# A minibinder against TsaE

The binder covers a surface of bacterial TsaE, a tRNA threonylcarbamoyladenosine biosynthesis protein, where an exposed β-strand edge runs beside a helix. The first strand of the 89-residue binder pairs with that edge, and its first helix lies along the target's helix.

Target sequence: MIINNLTETKIFSKSFTNLIKKYLKKKKRLVILFKGHLGSGKTTIIKEIAKNLKIPYEIKSPTFILWQMYPFKLFNKNYVLHHIDLYRINPKDILKINLREHLKYPYNLFLIEWGEKMVKFLKENFLLVEIKKIKTTEREIKVQFYTKNERKTIID

Starting binder: MILTLVFHHNGDDDDGADALSDLIDLLIFFLDFAYDYMIEKGKDVKSAGKVYVAILNILIKFGDDDGDDDKVVKLTIVFDDDGGIDIYS

Modelled complex:
Amino acid sequence: MIINNLTETKIFSKSFTNLIKKYLKKKKRLVILFKGHLGSGKTTIIKEIAKNLKIPYEIKSPTFILWQMYPFKLFNKNYVLHHIDLYRINPKDILKINLREHLKYPYNLFLIEWGEKMVKFLKENFLLVEIKKIKTTEREIKVQFYTKNERKTIID
Amino acid sequence: MILTLVFHHNGDDDDGADALSDLIDLLIFFLDFAYDYMIEKGKDVKSAGKVYVAILNILIKFGDDDGDDDKVVKLTIVFDDDGGIDIYS
């Protein structure tokens, strides 16, 4: 049962990383919010994405540190993967972590666990990945893409 | 396994070409996952044709009905244990 879930996670993460690469080539920046209960597989998907991006470092849960940065190369350009975990952060304190200042710069990929807390503060396009266990061997994965008017955000 | 894709477009046509490009990339991801998943589970590749047809219909409707109103595109695949798939849009 656990082995089957890992295999599905690897298949999902491979195809999903190809989407990430295409978007980064086009737009230079991507925000992905992960929603799901503890043990739903959020961190596992992020670890597999990092492997598919050929990041040479072990991805560790950032729950105690909040925010970890991993440099990687894509299409001969230097990017940074930002692994963020908002589990311990109250929504009222989100502005204090200065995440919005970093979101405006290109060559950044943001993977944010418990990221539904960020939705009200985002003006950029983003992906929301929701993982829900239905049964021991059955999952629902919902991938939502939100397009927003980036020209108004950029001009300001 | 259930996989659902939702594309939210705010209806501002000034960036319509970007929205279509993003939707296409998202649908290609969906197709790639479905294909790899079917192969891994030993499922019938004819079922991939159902996913492809659903994607084409979505793209046709998006091109015809891309007005100023907010748009939501939704596609769900349910993979059953016996190798069948059900597709909802």

All structures and binding outcomes here come from a computer model of the interface, not from measurement. Each variant is made from the best design so far. Residues belong to the binder unless identified as the target's.

## The paired strands and neighboring helix

The first variant is I2Y+T4I. I2 rests against target I134 and E140, and T4 against target K142. The variant is predicted to bind more weakly. Y2 trades target I134 for E138, and I4 adds target E140, while both keep their backbone hydrogen bonds. Exchanging a nonpolar neighbor for charged ones may suit these largely hydrophobic side chains poorly.

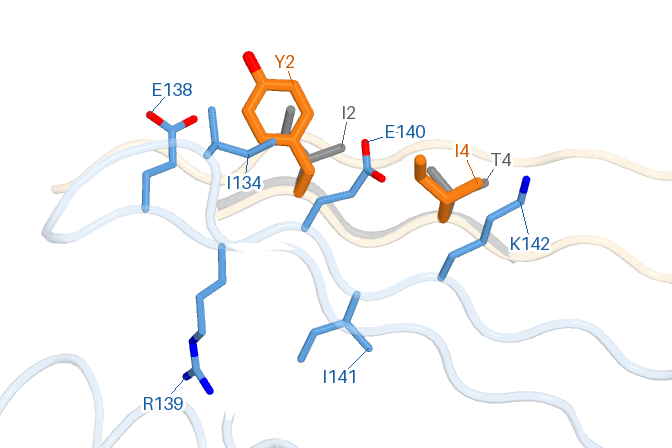
I2Y+T4I by target I134 and E138 through K142, with old side chains gray, new ones orange and target residues blue. Throughout, dashed lines are the polar contacts of just the one model drawn; the text follows the consensus of the predictions, so the two can differ.

In L3F+I28A, the original leucine contacts target I141, while the isoleucine only grazes target K22. Predicted binding is essentially unchanged. F3 reaches additional target residues, F12 and V143, so the site appears to have room for a ring, although the pair brings no net benefit.

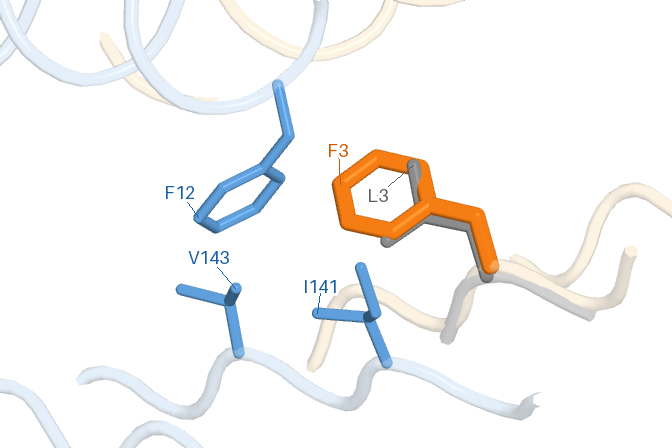
L3F beside target F12, I141 and V143.

M1F+D14N replaces a methionine lying against target E8 and I141, and a loop aspartate with no lasting partner. The predicted effect is neutral. F1 keeps the same neighbors and N14 remains free, which may explain the tolerance.

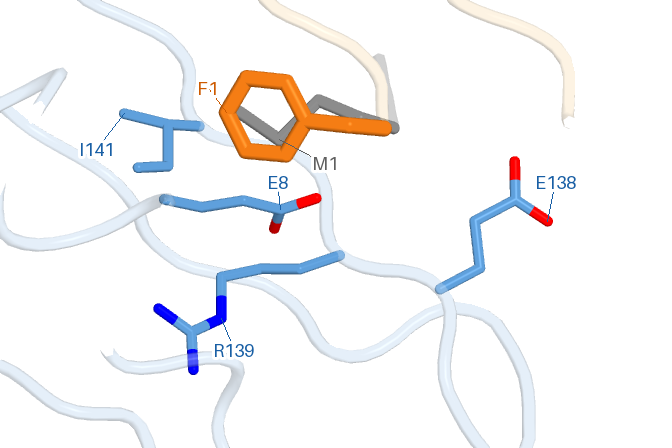
M1F near target E8, E138, R139 and I141.

I2L+L26F alters the strand contact with target I134 and E140 and the helix contact with target L19 and F145. It is computed to be strongly unfavorable. L2 loses target I134 and a backbone hydrogen bond to target R139, while F26 adds target Y23 and L127. The binder shifts, perhaps because the ring needs more space or because leucine favors a strand less than β-branched isoleucine does.

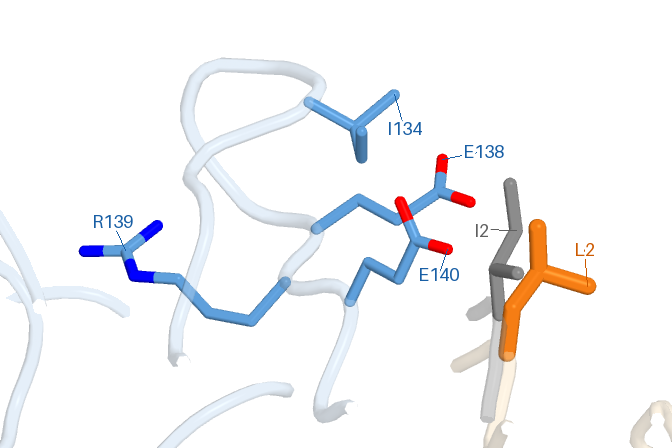
I2L with target I134, E138, R139 and E140.

Next comes H8F+F29I. The H8 side chain hydrogen-bonds to target Q144 and Y146, and F29 sits among target F12, S15, F16, L19 and V143. The pair is predicted to diminish binding greatly. The binder repositions, with F8 against target N149 and E150, I29 against target L19 and K22, and the strand pairing altered. Phenylalanine cannot make histidine's hydrogen bonds, and isoleucine probably fits the hydrophobic pocket poorly, so either could be responsible.

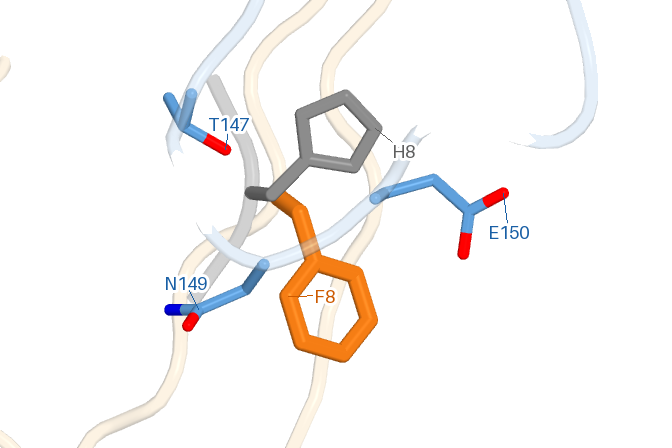
H8F near target T147, N149 and E150, with the old binder superimposed on the new pose.

## The loop and the start of the helix

H9F+D18E changes a histidine that hydrogen-bonds to target T147 and an aspartate that forms a salt bridge with target K27. This variant is predicted to bind more tightly and replaces the starting binder as the best design so far. E18 keeps the bridge and also lies against the lysine. F9 only brushes target T147, which now hydrogen-bonds to D14. Glutamate's longer reach or a resettled loop may account for the gain.

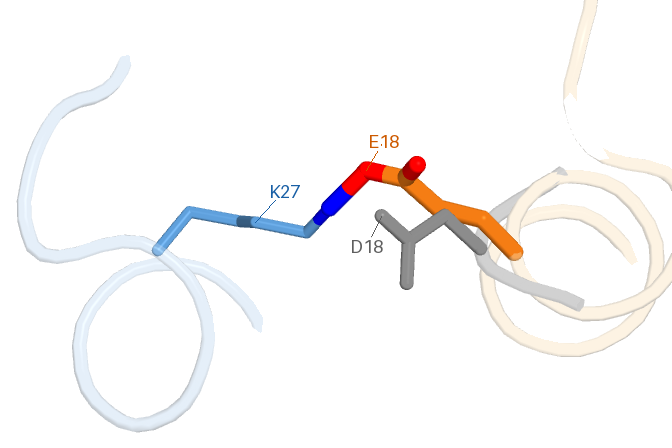
D18E beside target K27.

In D13K+S47T, the loop aspartate touches target N149, while the serine, on the second helix, has no stable target contact. The predicted effect is positive, and both mutations are carried forward. K13 adds a hydrogen bond to target N149 through its backbone, and H8 gains one to target T153. Since lysine forms no salt bridge, a better-seated loop is a plausible explanation, though neither mutation is tested alone.

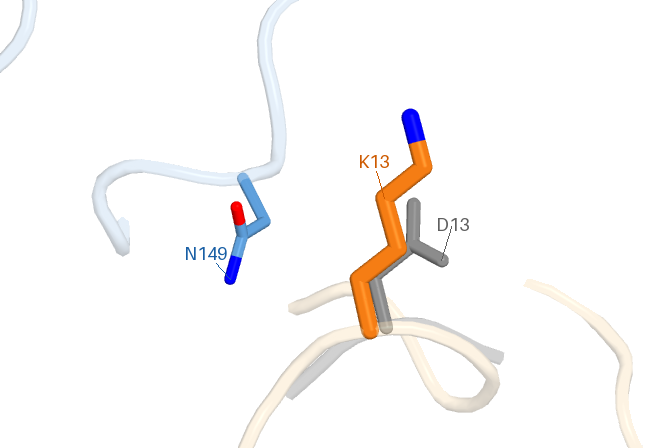
D13K beside target N149.

E18F+D25E changes the salt-bridge partners of target K27 and K26, respectively. Weaker binding is predicted. F18 has no persistent target contact, and E25 switches its bridge to target K22. This lysine-rich patch probably prefers acids, suitably placed, to an uncharged ring.

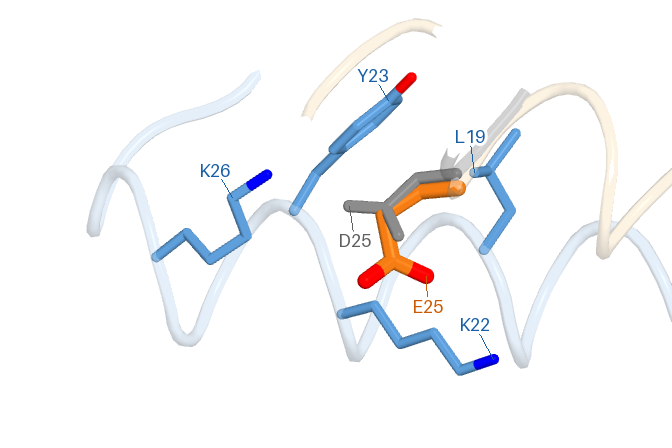
D25E among target L19, K22, Y23 and K26.

For D14Y+D32E, the original D14 hydrogen-bonds to target T147 and N149, and D32 skims target S15. Computed binding stays about level. Y14 hydrogen-bonds to target K27 and N125, and E32 to target N18, but H8 and N10 lose bonds of their own. The gains and losses may cancel.

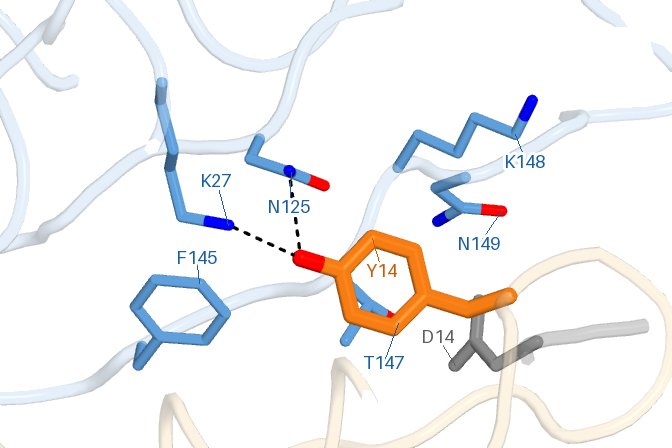
D14Y with target K27, N125, F145 and T147 through N149.

## The helix face and its margins

L26E+F29W replaces a leucine now loosely bordering target L19, Y23, L127, V143 and F145, along with the phenylalanine in the pocket by target F12 and F16. The predicted effect is strongly negative. E26 hydrogen-bonds to target Y23, while W29 lies outside the pocket, against target Y23 and K26. Tryptophan may be too bulky, and a charge in position 26's oily surroundings is probably costly.

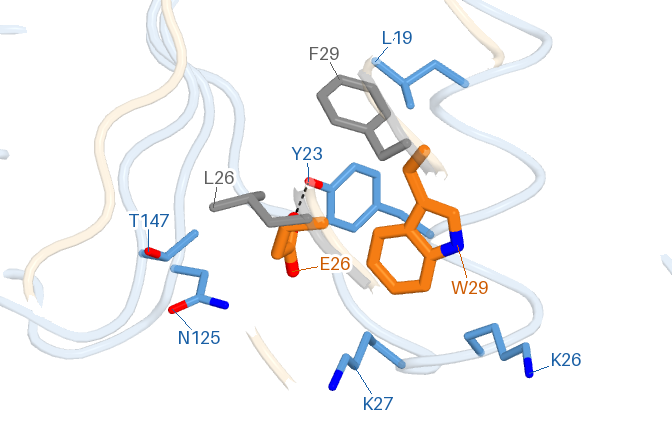
L26E+F29W near target L19, Y23, K26 and K27, with the old binder superimposed on the new pose.

D14N+E40S alters the loop's hydrogen-bond partner for target T147 and N149, and a helix residue resting on target T7 and I11. Little change in binding is predicted. N14 bonds to target T147 and the backbone of target K148, whereas S40 scarcely reaches its neighbors. Neither negative charge appears essential.

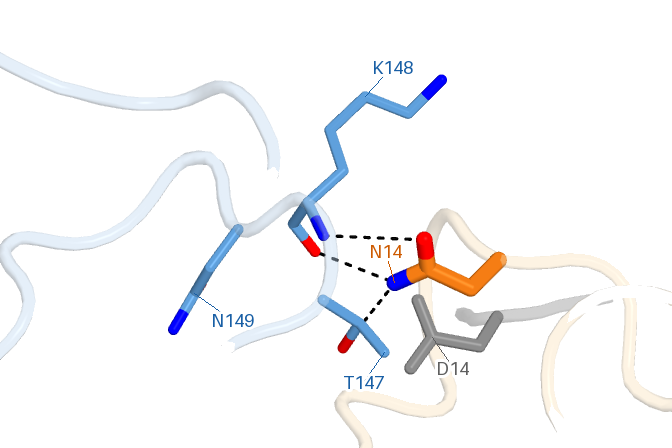
D14N beside target T147, K148 and N149.

In D36K+V72I, the aspartate forms a salt bridge with target K14, and the valine, on the second strand, just reaches target T153. The pair is computed to be neither favorable nor unfavorable. K36 loses the bridge, while I72 makes fuller contact with target T153. Either the bridge contributes little or other contacts compensate.

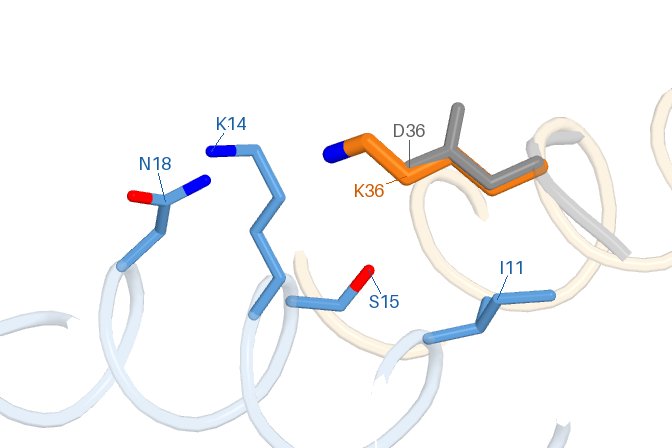
D36K near target I11, K14, S15 and N18.

M1N+D32N changes the methionine against target E8 and I141 and the aspartate near target S15. It is predicted to diminish binding. N1 hydrogen-bonds to target E8 and the backbone of target R139 but leaves target I141, while N32 stays marginal. Because a variant with F1 is tolerated, lost hydrophobic contact at position 1 is a likely cause.

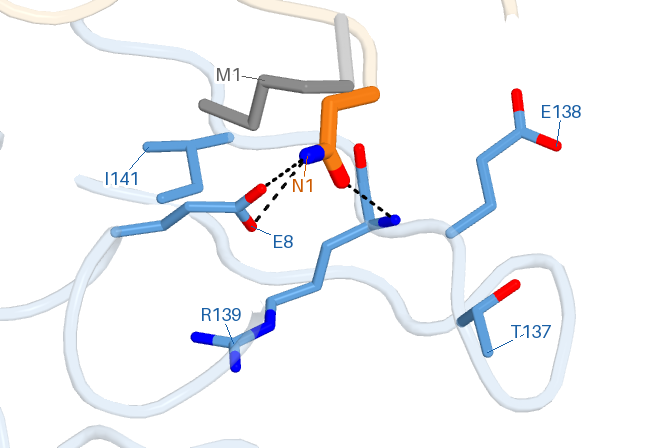
M1N with target E8, T137, E138, R139 and I141.

H8P+D14N replaces a histidine hydrogen-bonded to target Q144, Y146 and T153, and the aspartate bonded to target T147 and N149. The combination is computed to be unfavorable. P8 touches target F145 and E150 but makes none of histidine's side-chain or backbone hydrogen bonds, and N14 disengages. D14N also appears in two neutral variants, so suspicion falls on proline, which lacks the amide hydrogen needed for strand pairing.

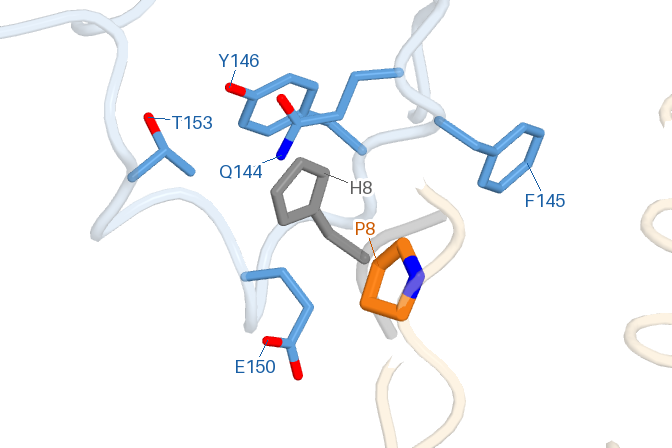
H8P among target Q144, F145, Y146, E150 and T153.

S21G+F29Y changes a serine hydrogen-bonded to target K26 and the ring seated between the target's helix and strand. The variant is predicted to bind more weakly. G21 loses the hydrogen bonding, and Y29 stays in the pocket but loses target V143. Glycine may loosen the helix, or tyrosine's hydroxyl may suit the nonpolar pocket poorly.

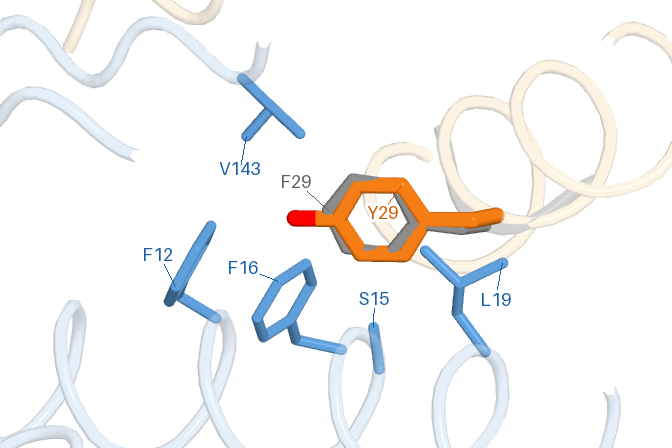
F29Y among target F12, S15, F16, L19 and V143.

## The whole interface

The best design overall carries H9F+D13K+D18E+S47T. It is predicted to bind more tightly than the starting binder, and its interface is modelled with confidence.

Final binder: MILTLVFHFNGDKDDGAEALSDLIDLLIFFLDFAYDYMIEKGKDVKTAGKVYVAILNILIKFGDDDGDDDKVVKLTIVFDDDGGIDIYS

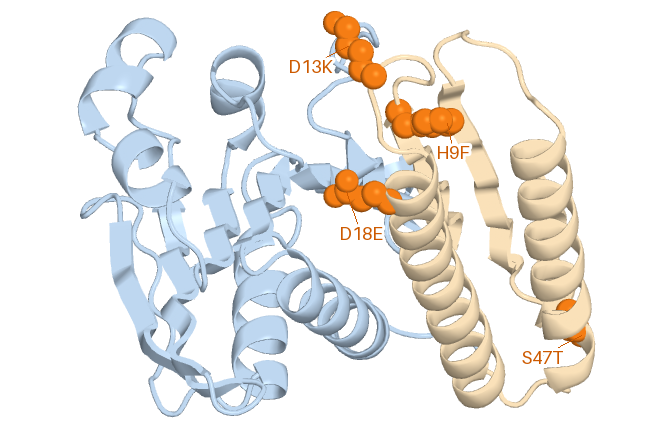
The final complex, with the target pale blue, the binder pale orange and the side chains of H9F+D13K+D18E+S47T as orange spheres.

The predictions favor a binder whose positions 2, 4, 6 and 8 pair through their backbones with the target stretch from R139 to T147. Along this strand, they favor a hydrophobic residue at 1, isoleucine at 2, threonine at 4 and a hydrogen-bonding histidine at 8, with either leucine or phenylalanine at 3. On the helix, they favor phenylalanine at 29, leucine at 26 and serine at 21, with E18, D22 and D25 facing target K26 and K27. The connecting loop does well hydrogen-bonded near target T147 and N149, while positions 14, 36 and 40 appear more permissive.

Because the mutations come in pairs, these individual preferences are inferences. Within that limit, the predictions argue against proline or phenylalanine at 8, a small polar residue at 1, loss of the acid at 18, added bulk or charge at 26, and a smaller, larger or more polar replacement for F29.